# Substitutions at a nanobody interface with an HMA domain-containing protein

The target is an HMA domain-containing protein from Bacillota.

Target sequence, possibly a single domain of the protein: MQKITLKIDGMACGMCESHINDVIRKTFPVKKVTSSHSKGETVILAEQVPDEQKLRDVIGETGYRVLSFEAGPYEKKGWFGRGRR

Starting nanobody, numbered sequentially along the chain: QVQLVETGGGLVQPGGSLRLSCTASGFPFSIFQMNWVRQAPGKGLEWLSGIDGLDGSTYYADSVKGRFTISRDNAKNTLYLQMNSLQPDDTAVYFCAKPERATPHPVRDPSAMAYWGQGTQVTVSS

A model of the two together, with the target as the first chain:
């Protein structure tokens, strides 16, 4: 399981959060995606890291802009762990 | 390079049916609202119908609601328009069109379209 964290410019409201999530779900095989317009941040959980350039291009088609892309292993603790958000 | 190519136009008698297709390439088809727009002889552009890429919601102008059905096949990058109960007033060039960006709000206006196909002629005449 991989965790991808995006910093995104142009996400101004809750509707933008849902829109980005839906675009990502439509384009890539992901387990979970959440977005926060207040942090300007989208977090993706996926079995494989999505292609960074394709992700930037697809998000760019919506008018938002990816400022940074960080990916790494997602650690999920046992029954006390719920994963971080 | 965005390309939109319409096919399926032709001559049909009043009351007849016709199915238009639009093959799309050069952009992520599945996230865009895709649209049909027509231009009758000597008239302006009329937006007819749109279909959302994300949830598949459909939208229709009042002039065609109940007679026309928009659909899409994202696996084939193809947009469709089923036209039933055609009348002489439906005679026009029919265009496939997309907006510049994939936004969360539906668009219902030809001025919002940034990329167009070449169009396909539909003629309804006895």
């Amino acid at each position: 399981m991989q965790k991808i964290t995006l910093k995104i410019d142009g996400m101004a409201c809750g509707m933008c959060e849902s829109h980005i999530n839906d675009v990502i779900r439509k384009t890539f095989p992901v387990k979970k995606v959440t977005s926060s317009h207040s942090k300007g941040e989208t977090v993706i959980l996926a079995e494989q890291v999505p292609d960074e350039q394709k992700l930037r291009d697809v998000i760019g088609e919506t008018g938002y802009r990816v400022l940074s892309f960080e990916a790494g292993p997602y650690e999920k603790k046992g029954w006390f762990g719920r994963g971080r958000r | 390079q965005v390309q939109l190519v319409e096919t399926g136009g032709g001559l049909v008698q009043p009351g007849g049916s016709l199915r238009l297709s639009c093959t799309a390439s050069g952009f992520p088809f599945s996230i865009f609202q895709m649209n049909w727009v027509r231009q009758a002889p000597g008239k302006g552009l009329e937006w007819l119908s749109g279909i959302d890429g994300l949830d598949g919601s459909t939208y229709y102008a009042d002039s065609v609601k109940g007679r026309f059905t928009i659909s899409r096949d994202n696996a084939k990058n193809t947009l469709y328009l089923q036209m039933n109960s055609l009348q002489p007033d439906d005679t026009a060039v029919y265009f496939c069109a997309k907006p510049e960006r994939a936004t969360p709000h539906p668009v219902r206006d030809p001025s919002a379209m940034a990329y167009w196909g070449q169009g396909t002629q539909v003629t309804v005449s006895s």

All structures and binding effects described here are computed predictions, not measurements.

## Trial 1: I31→L

With I31→L in CDR1, the nanobody is predicted to bind much more weakly than the starting design, our first baseline. I31 rests against the target's V23 and K26, whereas the leucine variant cannot be placed with confidence. The two side chains differ only in branching, which suggests that shape matters here as well as hydrophobicity.

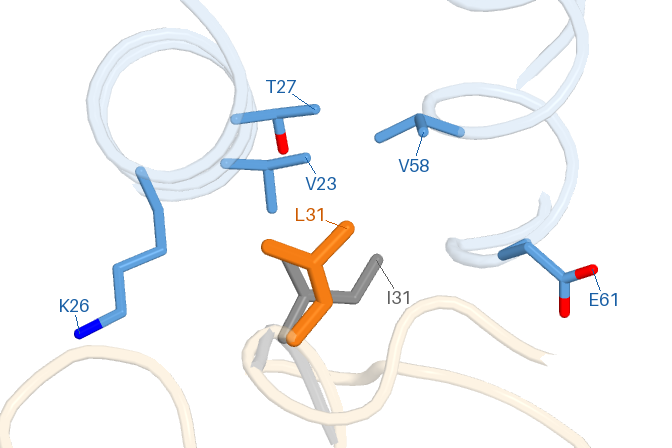
I31→L laid onto the baseline pose, with the old side chain gray, the new one orange, and target residues V23, K26, T27, V58 and E61 blue. Dashes in these pictures mark polar contacts in a single prediction; the discussion ignores those that don't recur across predictions.

## Trial 2: G53→W and L54→W

Together, G53→W and L54→W in CDR2 are predicted to be severely damaging. In the baseline, the G53 backbone hydrogen-bonds to target K26, and L54 lies against target D22, V23 and K26. No reliable complex emerges for the variant, perhaps because adjacent indole rings are too bulky for a loop so close to the helix.

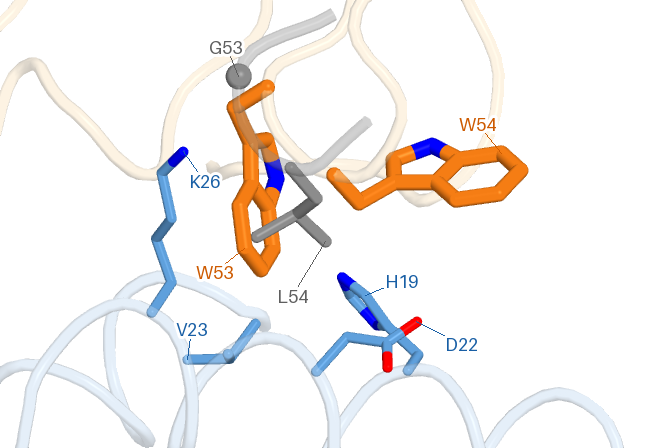
G53→W and L54→W laid onto the baseline pose, beside target H19, D22, V23 and K26.

## Trial 3: A102→V

The CDR3 substitution A102→V is predicted to weaken binding greatly. A102 touches target T62, and its backbone hydrogen-bonds to target H19 and to the main chain of E61. With valine, the binding mode becomes uncertain. A branch so near the backbone may be hard to accommodate in the interface as it stands.

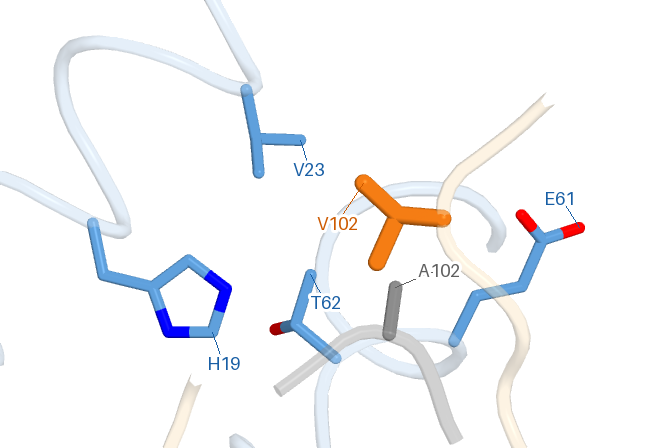
A102→V with target H19, V23, E61 and T62.

## Trial 4: L54→S and R101→L

Combining L54→S in CDR2 with R101→L in CDR3 gives a design predicted to bind far more weakly. Serine offers little of the nonpolar surface that L54 lays on target D22, V23 and K26, and leucine may not reproduce the fit of R101 against target T62 and G63. There is no trustworthy pose, and either substitution could be responsible.

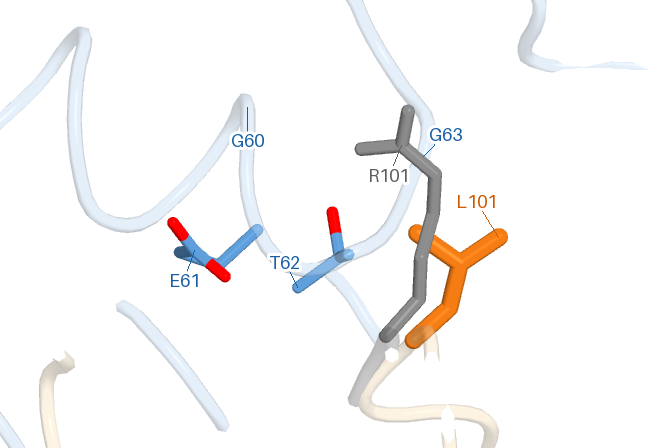
R101→L with target G60, E61, T62 and G63.

## Trial 5: G53→E

On its own, G53→E is predicted to be highly damaging. The glycine backbone bonds to target K26, so a glutamate might seem well placed for a salt bridge, yet the variant finds no convincing pose. The loop probably depends on glycine's small size, or on backbone angles that other residues adopt poorly.

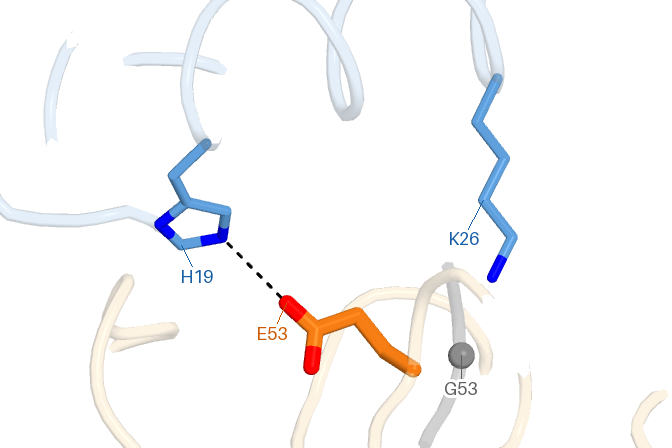
G53→E with target H19 and K26.

## Trial 6: P28→Y and A102→V

With P28→Y in CDR1 and A102→V in CDR3, the nanobody is predicted to bind more tightly, and this becomes the baseline. Where P28 touches target E61, Y28 lies along target K54, D57 and V58 and hydrogen-bonds to D57. V102 keeps the main-chain bond to target E61 and contacts E61 and T62, but loses the bond to H19. Elsewhere, binder I31 trades target V23 for V58 and E61, and binder S30 eases away from target K26.

Only Y28 separates this design from trial 3, so the tyrosine accounts for the reversal, plausibly by anchoring CDR1. Whether valine now improves on alanine is untested.

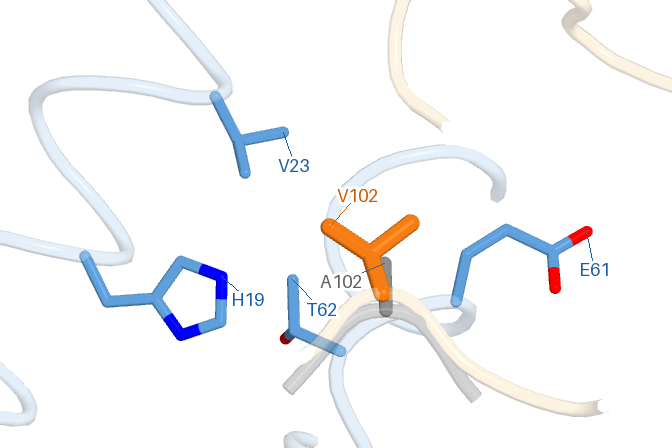
A102→V beside target H19, V23, E61 and T62.

## Trial 7: G53→Q and L54→N

The pair G53→Q and L54→N is predicted to be very damaging, and no dependable complex results. Amides could in principle hydrogen-bond to target D22 or K26. However, they replace both the glycine whose backbone bonds to K26 and the leucine that covers target V23, and either loss might explain the outcome.

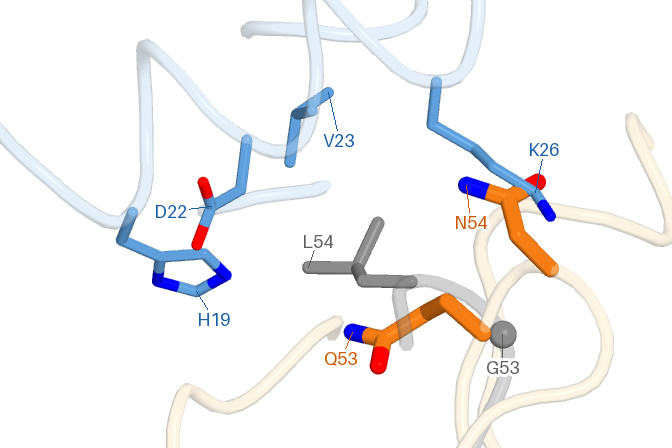
G53→Q and L54→N laid onto the baseline pose, near target H19, D22, V23 and K26.

## Trial 8: S30→Y

In CDR1, S30→Y is predicted to be advantageous, and it joins Y28 and V102 in the baseline. Serine only grazes target K26, while tyrosine lies against K26 and T27 and hydrogen-bonds to T27. Binder I31 loses its contact with target K26, and the backbone of binder T103 gains a hydrogen bond to target H19. The benefit may come from fuller coverage of the helix, from these adjustments, or from both.

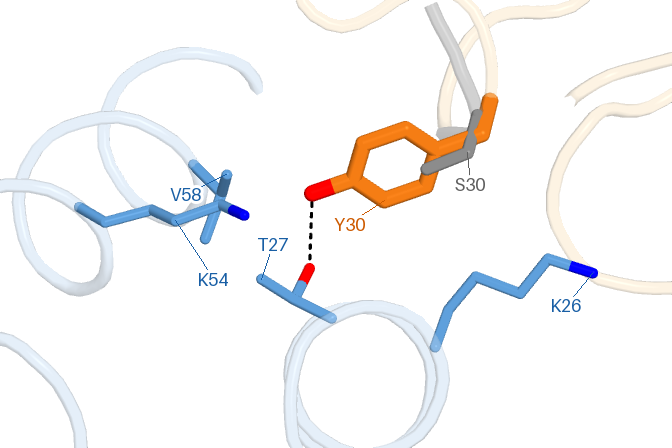
S30→Y with target K26, T27, K54 and V58.

## Trial 9: L54→K

The L54→K variant is predicted to bind much more weakly, and its position on the target is unresolved. Lysine could pair with target D22, but the leucine it replaces also contacts V23 and K26. A positive charge beside a valine and another lysine is probably a poor exchange for that nonpolar packing.

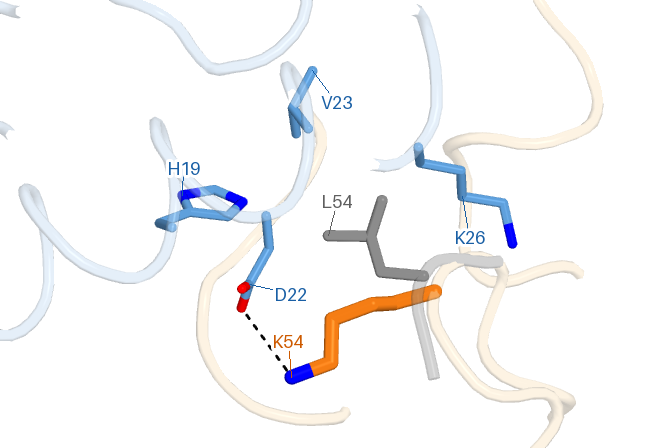
L54→K with target H19, D22, V23 and K26.

## Trial 10: V102→I

V102→I adds a single carbon and is predicted to be strongly damaging. In the current baseline, V102 contacts target H19, E61 and T62. Isoleucine still reaches H19 and T62 but loses E61, including the main-chain hydrogen bond.

The change spreads to CDR1. Y28 gains target E61 but gives up its contact with K54 and its bond to D57, while binder I31 exchanges target V58 for V23. The extra bulk appears to shift the way the nanobody sits.

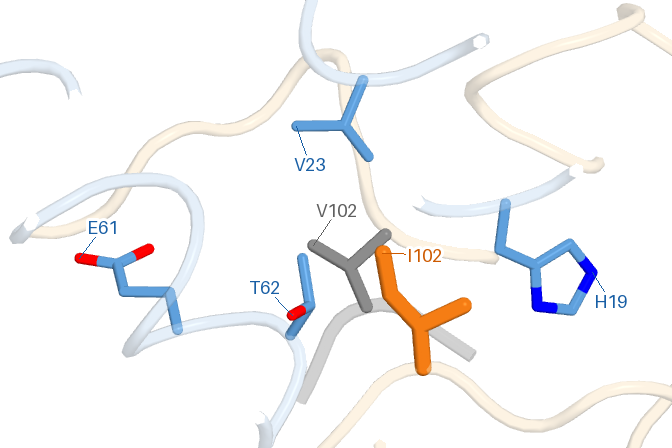
V102→I with target H19, V23, E61 and T62.

## Trial 11: L54→F

Much weaker binding is predicted for L54→F, which yields no credible pose. Phenylalanine preserves the hydrophobic character of the position, so that property alone seems insufficient. The surface formed by target D22, V23 and K26 may fit a branched aliphatic side chain better than a broad, rigid ring.

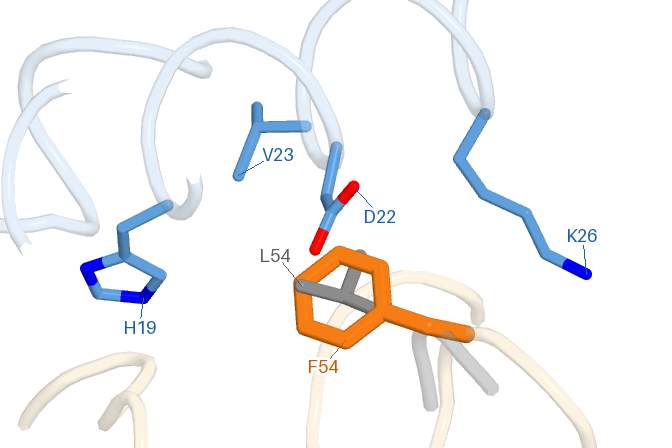
L54→F with target H19, D22, V23 and K26.

## Trial 12: I31→H

With I31→H, the nanobody is predicted to bind far more weakly. I31 now sits against target V58 and E61, and the histidine variant cannot be positioned reliably. A flat, polar imidazole is presumably a poor substitute for an aliphatic group next to that valine.

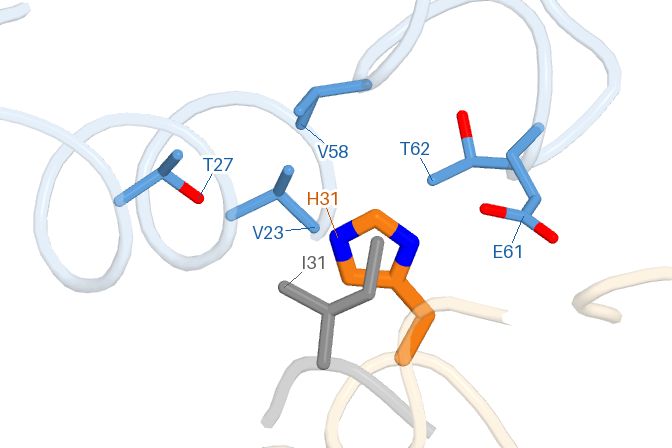
I31→H with target V23, T27, V58, E61 and T62.

## Trial 13: Y28→N

Y28→N is predicted to be severely damaging. Asparagine hydrogen-bonds to target K54 and D57, but the ring's packing along K54, D57 and V58 disappears, as does the bond from binder T103 to target H19. Since polar contacts survive at position 28, much of tyrosine's value probably lies in the surface it covers.

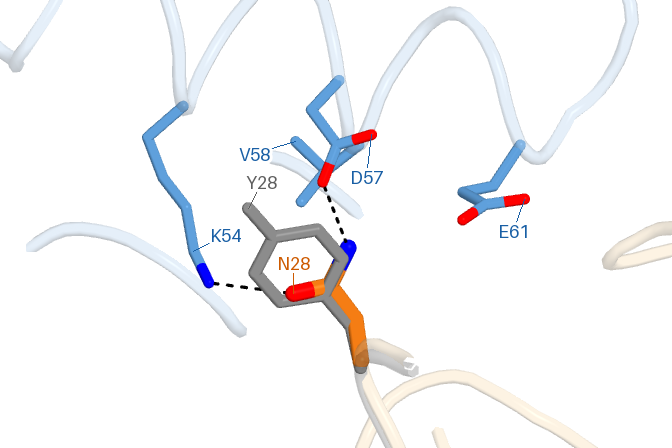
Y28→N with target K54, D57, V58 and E61.

## Trial 14: I31→L and G53→L

A design carrying I31→L and G53→L is predicted to bind much more weakly. L31 contacts target V23 and V58 in place of V58 and E61, while L53, like the glycine in this baseline, only brushes target K26. Binder Y28 gains target E61, but binder L54 loses target V23, and the bond between binder T103 and target H19 is gone. CDR2 may be displaced, although this trial alone cannot separate the substitutions.

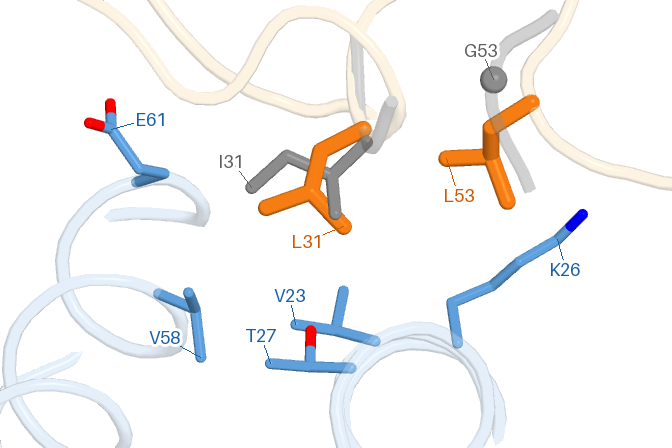
I31→L and G53→L with target V23, K26, T27, V58 and E61.

## Trial 15: Y30→L

Y30→L is predicted to be tolerated, with binding about unchanged, so the baseline keeps tyrosine. Leucine maintains the contact with target K26 but neither touches T27 nor bonds to it. This suggests that lying against K26, whose long side chain is largely hydrocarbon, matters more than reaching T27.

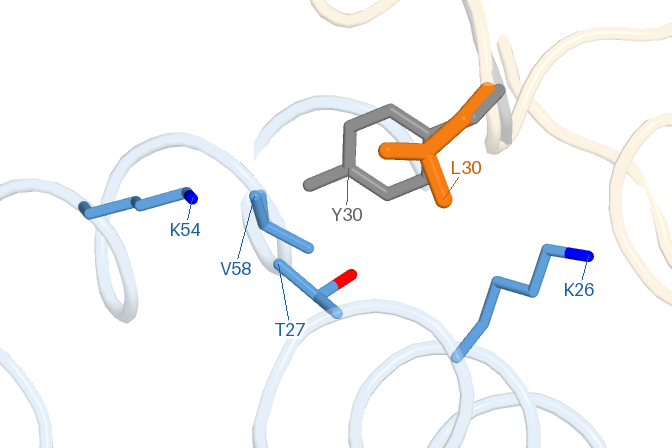
Y30→L with target K26, T27, K54 and V58.

## Trial 16: Y30→E and L54→F

Pairing Y30→E with L54→F is predicted to be highly damaging. Both original side chains lean on target K26, and without them no well-defined complex emerges. Because L54→F alone has a similar effect in trial 11, we learn little about glutamate at position 30.

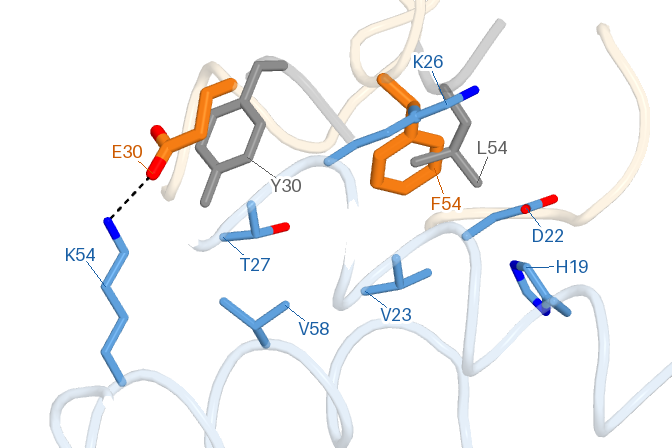
Y30→E and L54→F with target H19, D22, V23, K26, T27, K54 and V58.

## Trial 17: Y30→V and T103→I

With Y30→V in CDR1 and T103→I in CDR3, the nanobody is predicted to bind about as tightly as the baseline, and neither is carried forward. Valine holds on to target K26 and lets go of T27. I103 merely skims target H19, without the backbone bond of T103, and binder I31 picks up target V23. The lost hydrogen bonds look dispensable, though the substitutions could be offsetting each other.

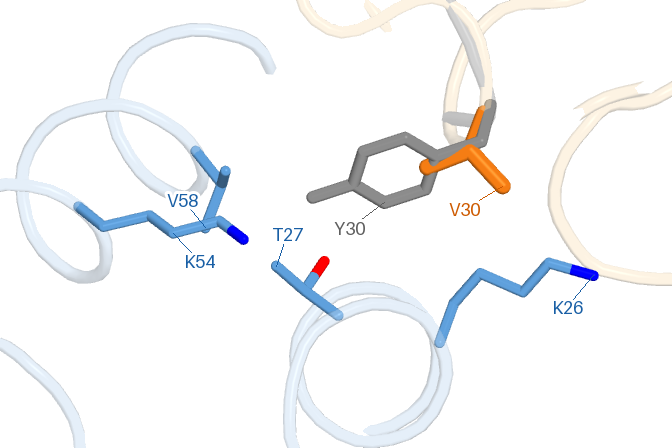
Y30→V with target K26, T27, K54 and V58.

## Trial 18: Y30→R

For Y30→R, the prediction is far weaker binding, with no reliable pose. Losing tyrosine's hold on target T27 is an unlikely cause, since leucine and valine manage without it. More plausibly, arginine brings a positive charge too close to target K26.

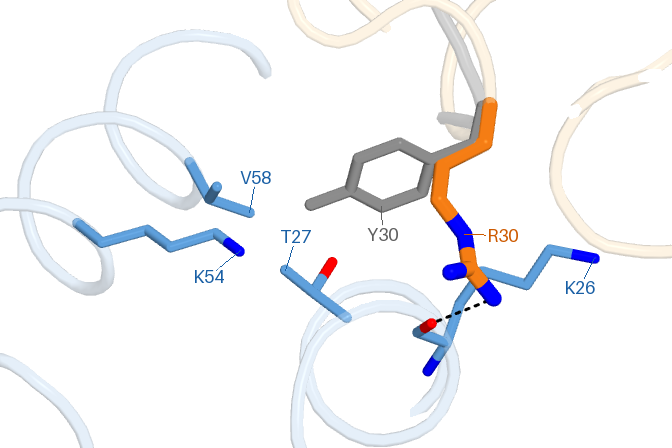
Y30→R with target K26, T27, K54 and V58.

## Trial 19: I31→L

Made on the current baseline, I31→L is predicted to be advantageous, and it is kept. Isoleucine contacts target V58 and E61, whereas leucine spans V23 and V58, bridging nonpolar residues on two target helices.

The same substitution is strongly disfavored in trial 1, so Y28, Y30 and V102 between them seem to create a setting that suits leucine. The design in trial 14 differs from this one only by G53→L, which identifies that substitution as the source of the predicted damage there.

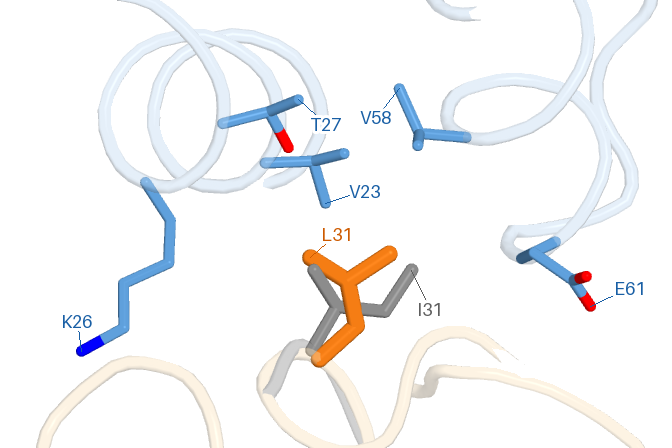
I31→L with target V23, K26, T27, V58 and E61.

## The final design

The best design carries P28→Y, S30→Y, I31→L and A102→V. It is predicted to bind much more tightly than the starting nanobody, with moderate confidence in the modelled interface.

Final sequence: QVQLVETGGGLVQPGGSLRLSCTASGFYFYLFQMNWVRQAPGKGLEWLSGIDGLDGSTYYADSVKGRFTISRDNAKNTLYLQMNSLQPDDTAVYFCAKPERVTPHPVRDPSAMAYWGQGTQVTVSS

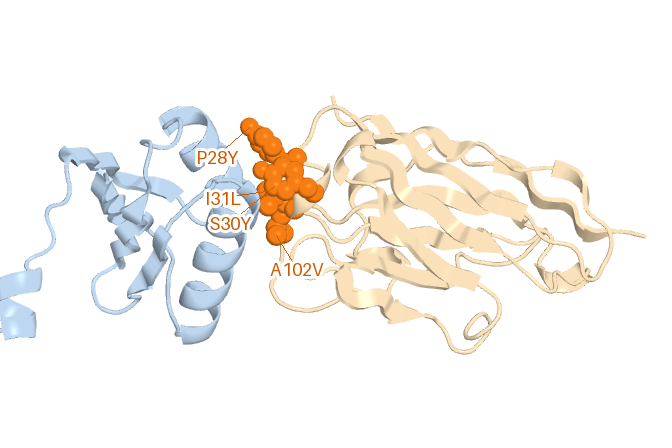
The whole final complex, with the target pale blue, the binder pale orange, and the side chains that differ from the start as orange spheres.

## What this target wants from a binder

The predictions favor close-fitting, uncharged side chains over the helical surface around target V23, K26 and V58. In CDR1, that means tyrosine at position 28, covering target K54, D57 and V58, where asparagine's hydrogen bonds are no replacement. Position 30 suits tyrosine or an aliphatic residue against target K26. With the other retained substitutions present, leucine is preferred at 31, between target V23 and V58.

In CDR2, the predictions favor glycine at 53 and leucine at 54, the latter against target D22, V23 and K26. In CDR3, valine at 102 preserves the main-chain bond to target E61, but it is supported only alongside binder Y28. Binder F32, R101 and P104 complete the interface at target E61, G63 and H19 respectively, though none is varied on its own.

The changes to avoid, as modelled, are adding a side chain at binder position 53, placing lysine or an aromatic ring at 54, and introducing arginine at 30, histidine at 31 or isoleucine at 102. These preferences depend on context, so a rejected substitution can deserve another look once the surrounding interface has changed.